Client: My target is a luciferase domain-containing protein. The site mixes greasy and aromatic side chains with glutamines, arginines and aspartates, mostly on helices. How does a minibinder cover the nonpolar surface while satisfying the polar groups?

The target sequence: MTLALRAMTQLAAWPDLSEARPSCGTGRALRSARDEIVHFHSDHEADLHLTARAIRRYEDHLRGATAVRMVPGSRWVTIRLDVDADIHLLLTLVSVALQSHQAWPAAGDTAPAECNEHRGASLPRTILSGS

The starting binder, 91 residues long: SIFEKIADRLEKLSKSDDEAERILFRILRLIVKDFEENGISEKKLFEVIFKILHHAIKYHNEPSFKEFKEKMKEFLKFVEELEKEYKKKKK

The predicted pose of the binder on its target:
């Protein structure tokens, strides 16, 4: 079982989340009410929908995490899934994201999801794994 | 203050070798500092911390989470005791 499938299996069991068709058109998505929270586009990454407020407040600490990739202007962060500890990080951040969406639902998150599937190309990566 | 006590505990917890533990406790510490700086109530702080930790403890069911969950439960117990003290002072 891939790490992404393990993570999705855990998250799909949460009563706050249900599988939905991703608005970006590819992969698999988990949604809470009308908010898409997580997208899976590969076996090795997940895109997590944080609010704009959460991104602004947590940015410096999120940038310090080796598994997290920030995209300027995005309300989504990308979490690499290479080891079991990455699943722990993802699930933890999903709990944070769910709270953030409930606390600040008027942040304009009703627009179609603009996940990071194609947005990484606009961000220079000075430290790139190449995988 | 309640904010300072919680932030200090979160700083200690954030010195873990586990990246997920570090990130969670650092984010929680940022939430605490943000609430303090913006005048958000202790009541709201307790609600947010309880919601995040109760959710994580209840639904993170992989066996490899066991030690992480125990740290979350210990921190949650600490915050619960502070909430009880806070409620007594408010009377």
């Amino acid at each position: 079982m891939t790490l992404a499938l393990r993570a999705m299996t855990q998250l799909a069991a949460w009563p706050d989340l249900s599988e939905a068709r991703p608005s970006c058109g590819t992969g698999r998505a988990l949604r809470s009410a009308r908010d898409e929270i997580v997208h899976f586009h590969s076996d090795h990454e997940a895109d997590l929908h944080l609010t704009a407020r959460a991104i602004r407040r947590y940015e410096d600490h999120l940038r310090g995490a080796t598994a997290v990739r920030m995209v300027p202007g995005s309300r989504w962060v990308t979490i690499r899934l290479d080891v079991d500890a990455d699943i722990h990080l993802l699930l933890t951040l999903v709990s944070v994201a769910l709270q953030s969406h409930q606390a600040w639902p008027a942040a304009g998150d009703t627009a179609p999801a603009e996940c990071n599937e194609h947005r990484g190309a606009s961000l220079p990566r000075t430290i790139l794994s190449g995988s | 203050s309640i904010f300072e006590k919680i932030a200090d505990r979160l700083e200690k917890l954030s010195k873990s070798d586990d990246e997920a533990e570090r990130i969670l406790f650092r984010i929680l510490r940022l939430i605490v500092k943000d609430f303090e700086e913006n005048g958000i109530s202790e009541k709201k702080l307790f609600e947010v911390i309880f919601k995040i930790l109760h959710h994580a403890i209840k639904y993170h069911n992989e066996p490899s989470f066991k030690e992480f969950k125990e740290k979350m439960k210990e921190f949650l117990k600490f915050v619960e005791e502070l909430e009880k003290e806070y409620k007594k002072k408010k009377k």

Consultant: The structures here are models, so every effect on binding is a prediction, not a measurement. The binder meets the site with helices 2 and 3, the following loop and the start of helix 4. Each mutant is built on the working design, the best so far, and compared with it.

Client: What is the predicted effect of valine in place of the binder's Ile2, with lysine in place of Asn61?

Consultant: Neutral. Position 2, in helix 1, makes no lasting target contact either way. In the loop, Lys61 gains a backbone hydrogen bond to the target's Gln10, without evident benefit. Neither mutation is kept.

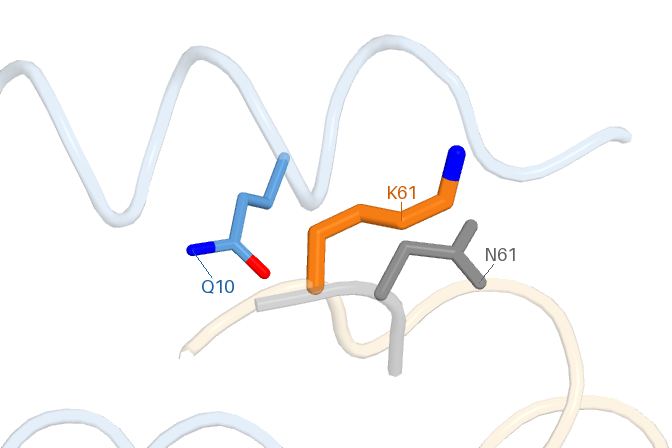
Lysine in place of Asn61 near the target's Gln10, with the old side chain gray, the new one orange and target residues blue. In every panel, a dashed line is a polar contact in that particular model; the discussion ignores those that don't recur across predictions.

Client: How does a mutant with histidine in place of Arg26 and serine in place of His55 bind?

Consultant: Much like the working design, by prediction, so nothing changes. Either residue at 26, in helix 2, rests against the target's His61. In helix 3, His55 touches the target's Trp14 and hydrogen-bonds to its Asp16, whereas serine only grazes Trp14 and Ser95. Those histidine contacts seem dispensable.

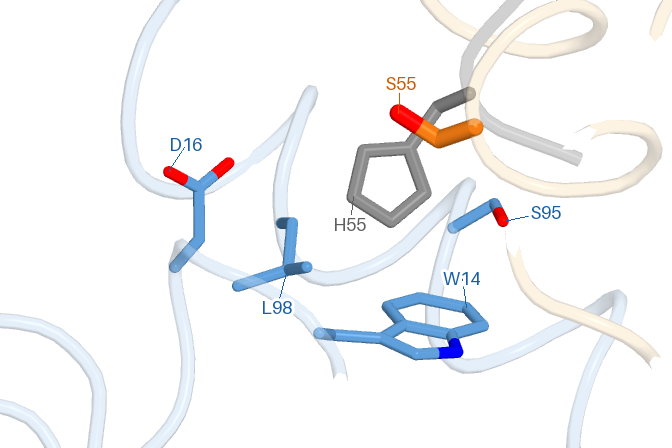
Serine in place of His55, with the target's Trp14, Asp16, Ser95 and Leu98.

Client: Rank leucine in place of Ile27, plus alanine in place of Asp34, against the working design.

Consultant: The working design is predicted to bind more strongly, and it stays. In helix 2, Ile27 lies against the target's Tyr58 and Val96, and Asp34 forms salt bridges with its Arg53 and Arg57. Alanine cannot make those bridges, but the mutant has no reliable pose, so the cause is uncertain.

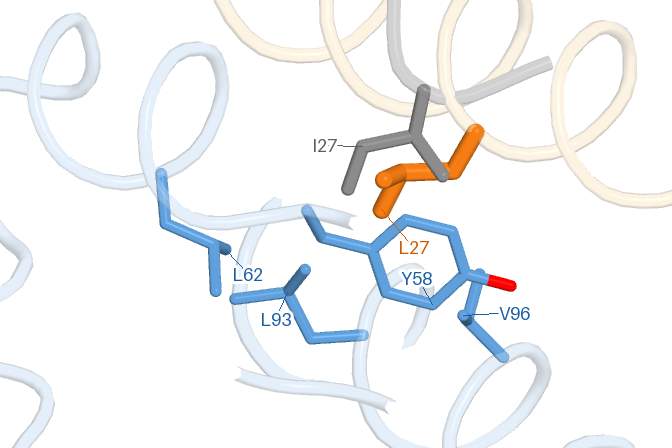
Leucine in place of Ile27, with the target's Tyr58, Leu62, Leu93 and Val96.

Client: Imagine only lysine in place of Asn61 and aspartate in place of Glu62. How would affinity compare?

Consultant: Predicted affinity is roughly unchanged, and neither is adopted. Lys61 just brushes the target's Gln10. Asp62 preserves the loop's salt bridge to the target's Arg6 and hydrogen-bonds to Gln10, so a shorter acid apparently serves.

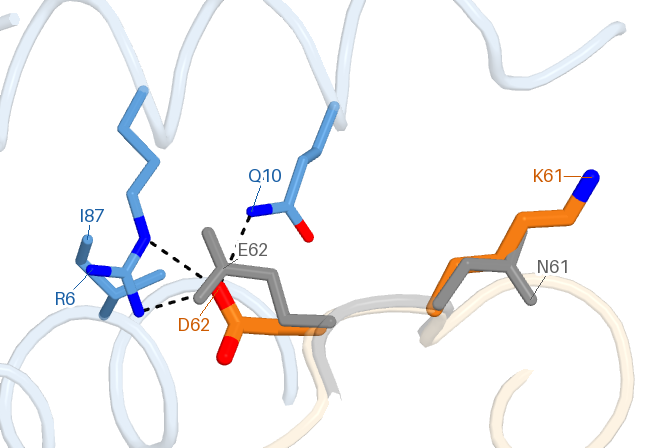
Aspartate in place of Glu62 and lysine in place of Asn61, with the target's Arg6, Gln10 and Ile87.

Client: Might arginine in place of Ile27, with tryptophan in place of Phe65, bind more poorly?

Consultant: Yes, far poorer binding is expected, so both are dropped. No trustworthy pose emerges. Arginine may put a charge into the nonpolar contact with the target's Tyr58 and Val96, or tryptophan may be too bulky where Phe65, in helix 4, meets the target's His88.

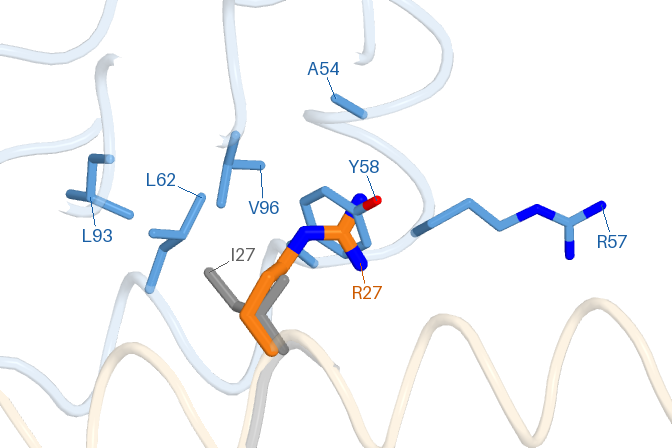
Arginine in place of Ile27, laid onto the earlier design's pose, with target residues including Arg57, Tyr58 and Val96.

Client: Is threonine in place of Glu19, with leucine in place of Ser64, going to bind worse?

Consultant: No, about equally in the models, and neither is retained. In helix 2, Thr19 still touches the target's Ala65. It loses glutamate's hydrogen bonds to Thr66 but also removes a like charge near Asp86. In helix 4, Leu64 trades a hydrogen bond with the target's His88 for contact with Asp84. These changes may cancel.

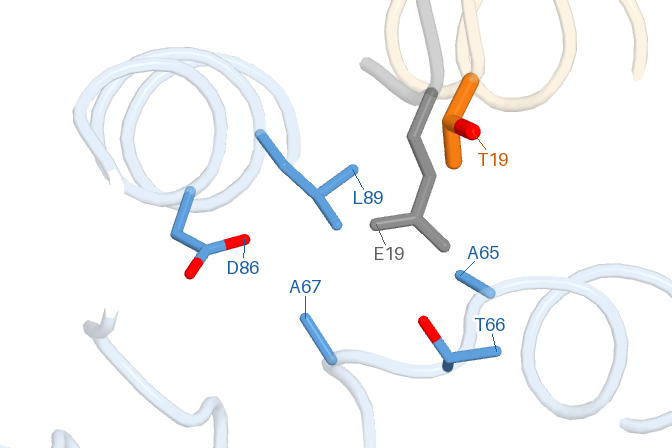
Threonine in place of Glu19, with target residues including Ala65, Thr66 and Asp86.

Client: What does leucine in place of Ala56 do to predicted binding?

Consultant: Positive, and greatly so. Alanine, in helix 3, scarcely reaches the target's Ser95. Leucine contacts Trp14, Leu91, Thr92 and Ser95, and the binder's Ile52 gains a backbone hydrogen bond to Ser95. Leucine probably fills a hollow, shielding nonpolar surface from water. This mutant becomes the working design.

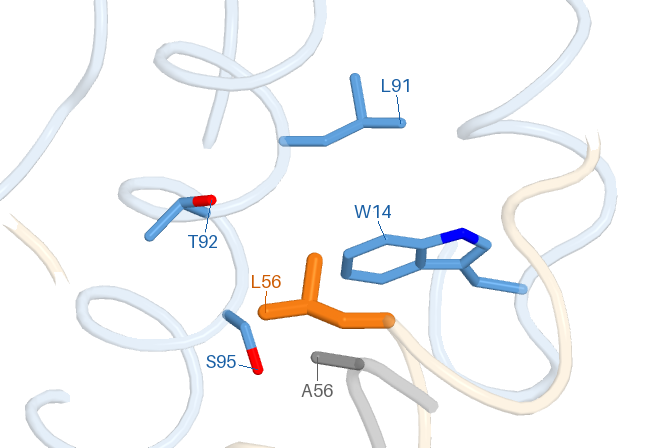
Leucine in place of Ala56, with the target's Trp14, Leu91, Thr92 and Ser95.

Client: Describe binding with leucine in place of Ile23 and isoleucine in place of Val48.

Consultant: It is predicted to be weaker, so both are discarded. In helix 2, Leu23 keeps the target's His61 and Leu89 but exchanges Ala65 for Leu93. In helix 3, Ile48 meets the target's Gln99 as valine does. These contacts don't explain the loss.

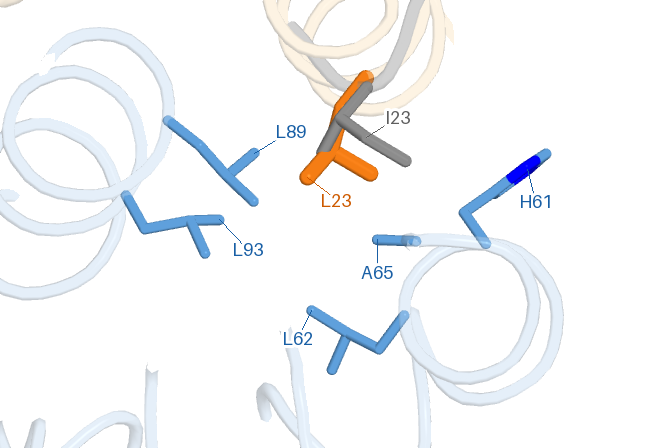
Leucine in place of Ile23, with target residues including His61, Ala65, Leu89 and Leu93.

Client: Which binds more strongly, the working design or a mutant with lysine in place of Asp34 and methionine in place of Phe65?

Consultant: The working design, by a wide predicted margin, so it stands. Lysine loses the salt bridge to the target's Arg57 and plausibly repels it. Met65 still meets the target's His88, while the binder's Leu56 loses touch with Leu91. Either mutation could contribute.

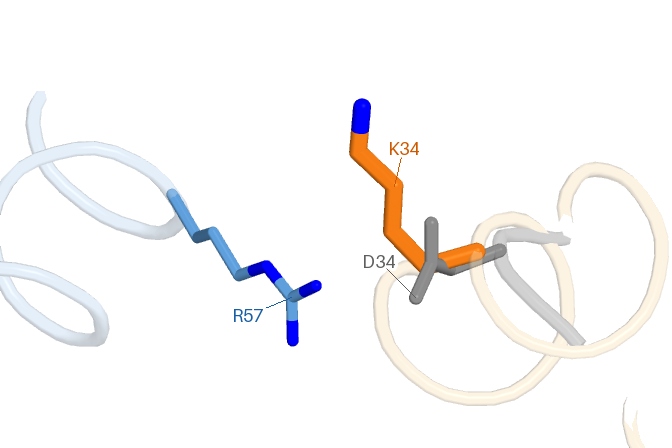
Lysine in place of Asp34, with the target's Arg57.

Client: Suppose the only differences are threonine in place of Ala20 and leucine in place of Arg26. What happens to affinity?

Consultant: Higher affinity is predicted, and both join the working design. In helix 2, Thr20 keeps alanine's contacts with the target's His88 and Leu89 and adds Thr92. Leu26 leans on the target's His61 as arginine does, though the binder's Leu30 loses that contact. Fuller packing at 20 or a less polar 26 could explain the gain.

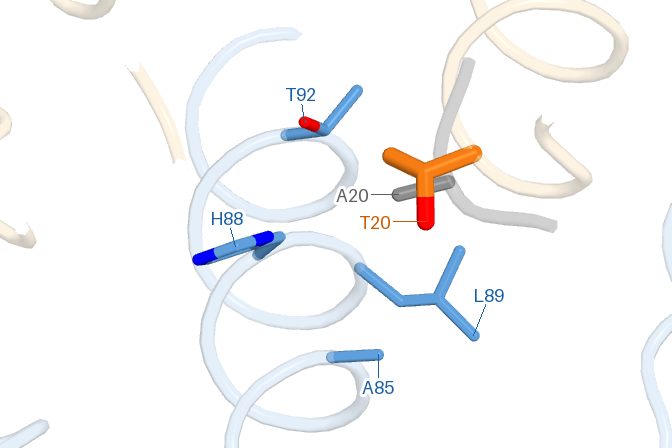
Threonine in place of Ala20, with the target's Ala85, His88, Leu89 and Thr92.

Client: Might glutamate in place of Tyr59, with glutamine in place of Glu62, weaken binding?

Consultant: Yes, much weaker binding is expected, and neither is kept. Tyr59, in helix 3, covers the target's Trp14 and Pro15, while glutamate holds only Trp14. Uncharged Gln62 forfeits the salt bridge to the target's Arg6 and the hydrogen bond to Gln10. Losing the ring, the charge or both may be responsible.

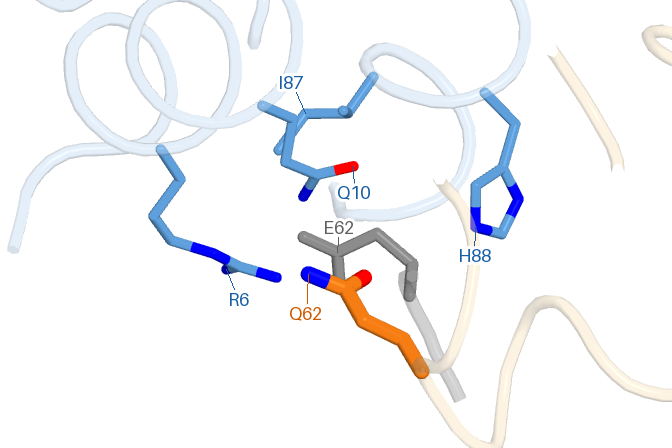
Glutamine in place of Glu62, with the target's Arg6, Gln10, Ile87 and His88.

Client: Will methionine in place of Ile52, with leucine in place of His55, bind worse?

Consultant: No, better by prediction, and the working design takes both. In helix 3, Met52 retains its contacts with the target's Ser95 and Gln99 and also reaches Val96. Leu55 gives up the hydrogen bond to Asp16 but lies against both Trp14 and Pro15. Broader nonpolar contact likely helps, though the credit cannot be divided.

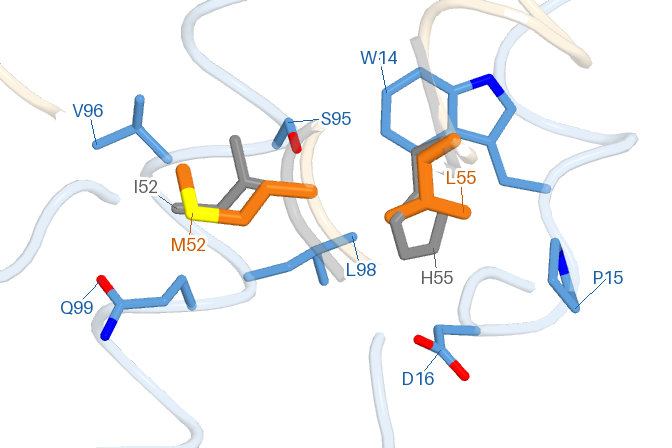
Leucine in place of His55 and methionine in place of Ile52, with target residues including Trp14, Pro15, Asp16 and Val96.

Client: What is the expected effect of arginine in place of Lys51 and tryptophan in place of Leu56?

Consultant: Negative, strongly, so both are dropped. Arg51, in helix 3, preserves lysine's salt bridge to the target's Asp16. Trp56 hydrogen-bonds to the target's Ser95 but loses Trp14, Leu91 and Thr92, and the binder's Met52 loses its backbone bond to Ser95. The ring may be too large for the hollow.

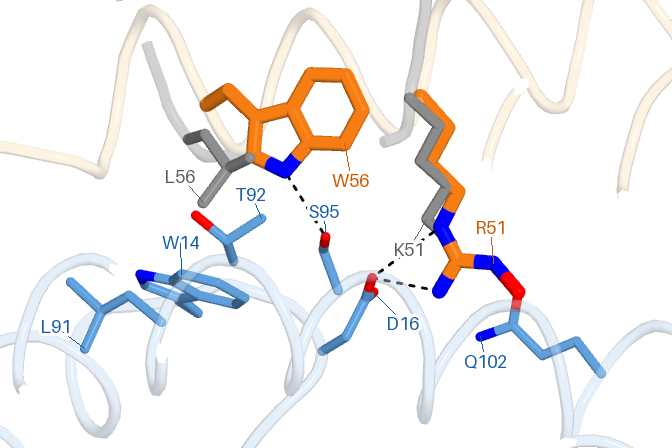
Tryptophan in place of Leu56 and arginine in place of Lys51, with target residues including Trp14, Asp16, Leu91 and Ser95.

Client: How does the mutant with glutamine in place of Glu19 and glutamate in place of Leu56 compare?

Consultant: It binds more weakly in the models and is set aside. Gln19 hydrogen-bonds to the backbone of the target's Gly64 instead of Thr66. Glu56 hydrogen-bonds to the target's Thr92 and Ser95 but loses Trp14 and Leu91, and Met52's backbone bond disappears too. Hydrogen bonds may not repay the cost of burying a charge there.

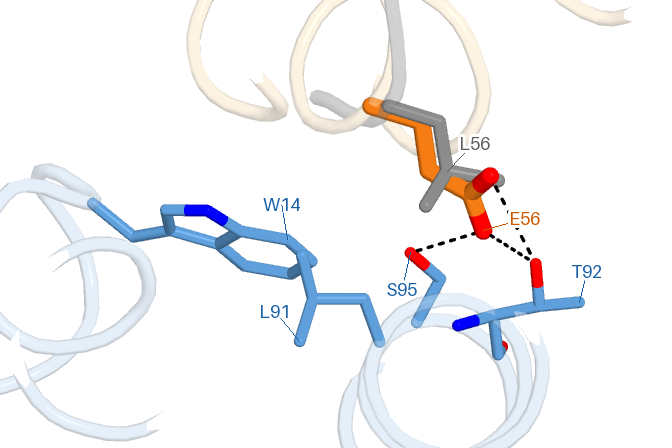
Glutamate in place of Leu56, with the target's Trp14, Leu91, Thr92 and Ser95.

Client: Rank glutamate in place of Asn38, plus lysine in place of Asn61, against the working design.

Consultant: They look equivalent in predicted strength, so the working design remains. Position 38, in helix 2, goes from skimming the target's Trp104 to skimming its Arg53. Lys61 keeps the backbone hydrogen bond that Asn61 now makes to the target's Gln10, adding some packing.

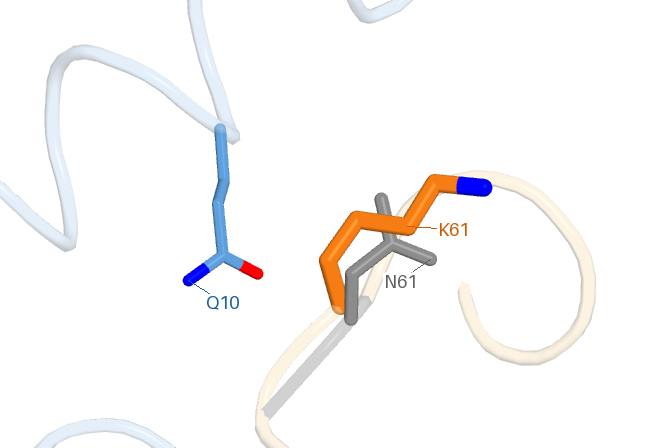
Lysine in place of Asn61, with the target's Gln10.

Client: Imagine glutamate in place of Lys33, again with lysine in place of Asn61. How would affinity compare?

Consultant: Comparable affinity is predicted, and neither is carried forward. In helix 2, Lys33 has no stable target contact, whereas glutamate forms a salt bridge with the target's Arg57. Lys61 meets Gln10 as before. The extra bridge may add little because Asp34 already pairs with that arginine.

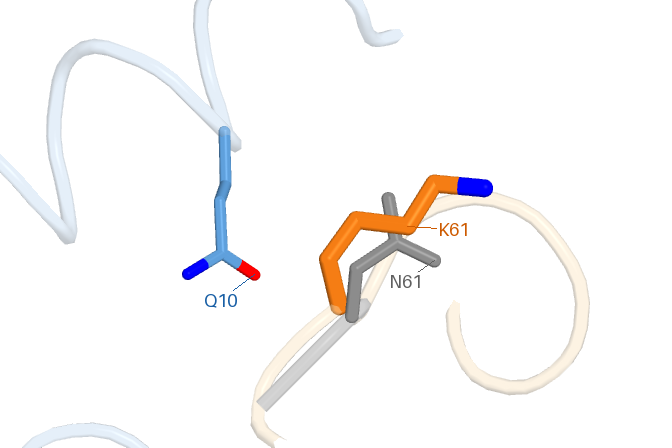
Lysine in place of Asn61 beside the target's Gln10.

Client: Which design is best overall?

Consultant: The one carrying Thr20, Leu26, Met52, Leu55 and Leu56. It is predicted to bind far better than the start, with a confidently modeled interface.

Its sequence: SIFEKIADRLEKLSKSDDETERILFLILRLIVKDFEENGISEKKLFEVIFKMLHLLIKYHNEPSFKEFKEKMKEFLKFVEELEKEYKKKKK

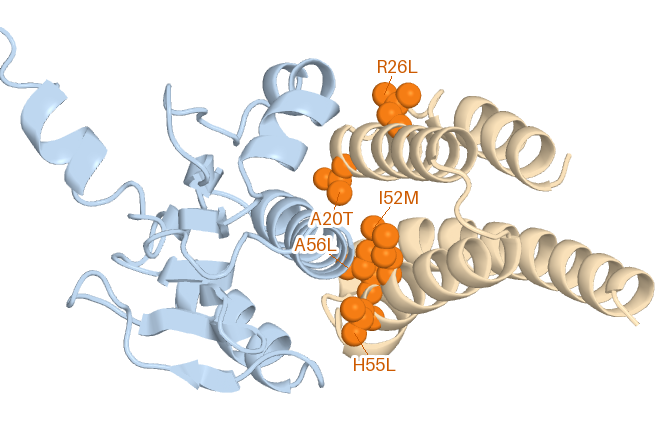
The final complex, with the target pale blue, the binder pale orange and side chains that differ from the start as orange spheres.

Client: What does this target want from a binder?

Consultant: The predictions most clearly favor a medium-sized nonpolar side chain at binder position 56, with leucine filling the space among the target's Trp14, Leu91, Thr92 and Ser95. Evidence elsewhere comes from paired mutations. It favors Met52 and Leu55 extending that nonpolar patch, Tyr59 over the target's Trp14 and Pro15, and Thr20, Ile23, Leu26 and Ile27 along helix 2. It also supports keeping Phe65 against the target's His88, and acids at 34 and 62 facing its Arg57 and Arg6. Binder positions 33, 38 and 61 look tolerant. The models suggest avoiding bulk or charge at 56, charge at 27, and loss of either acid.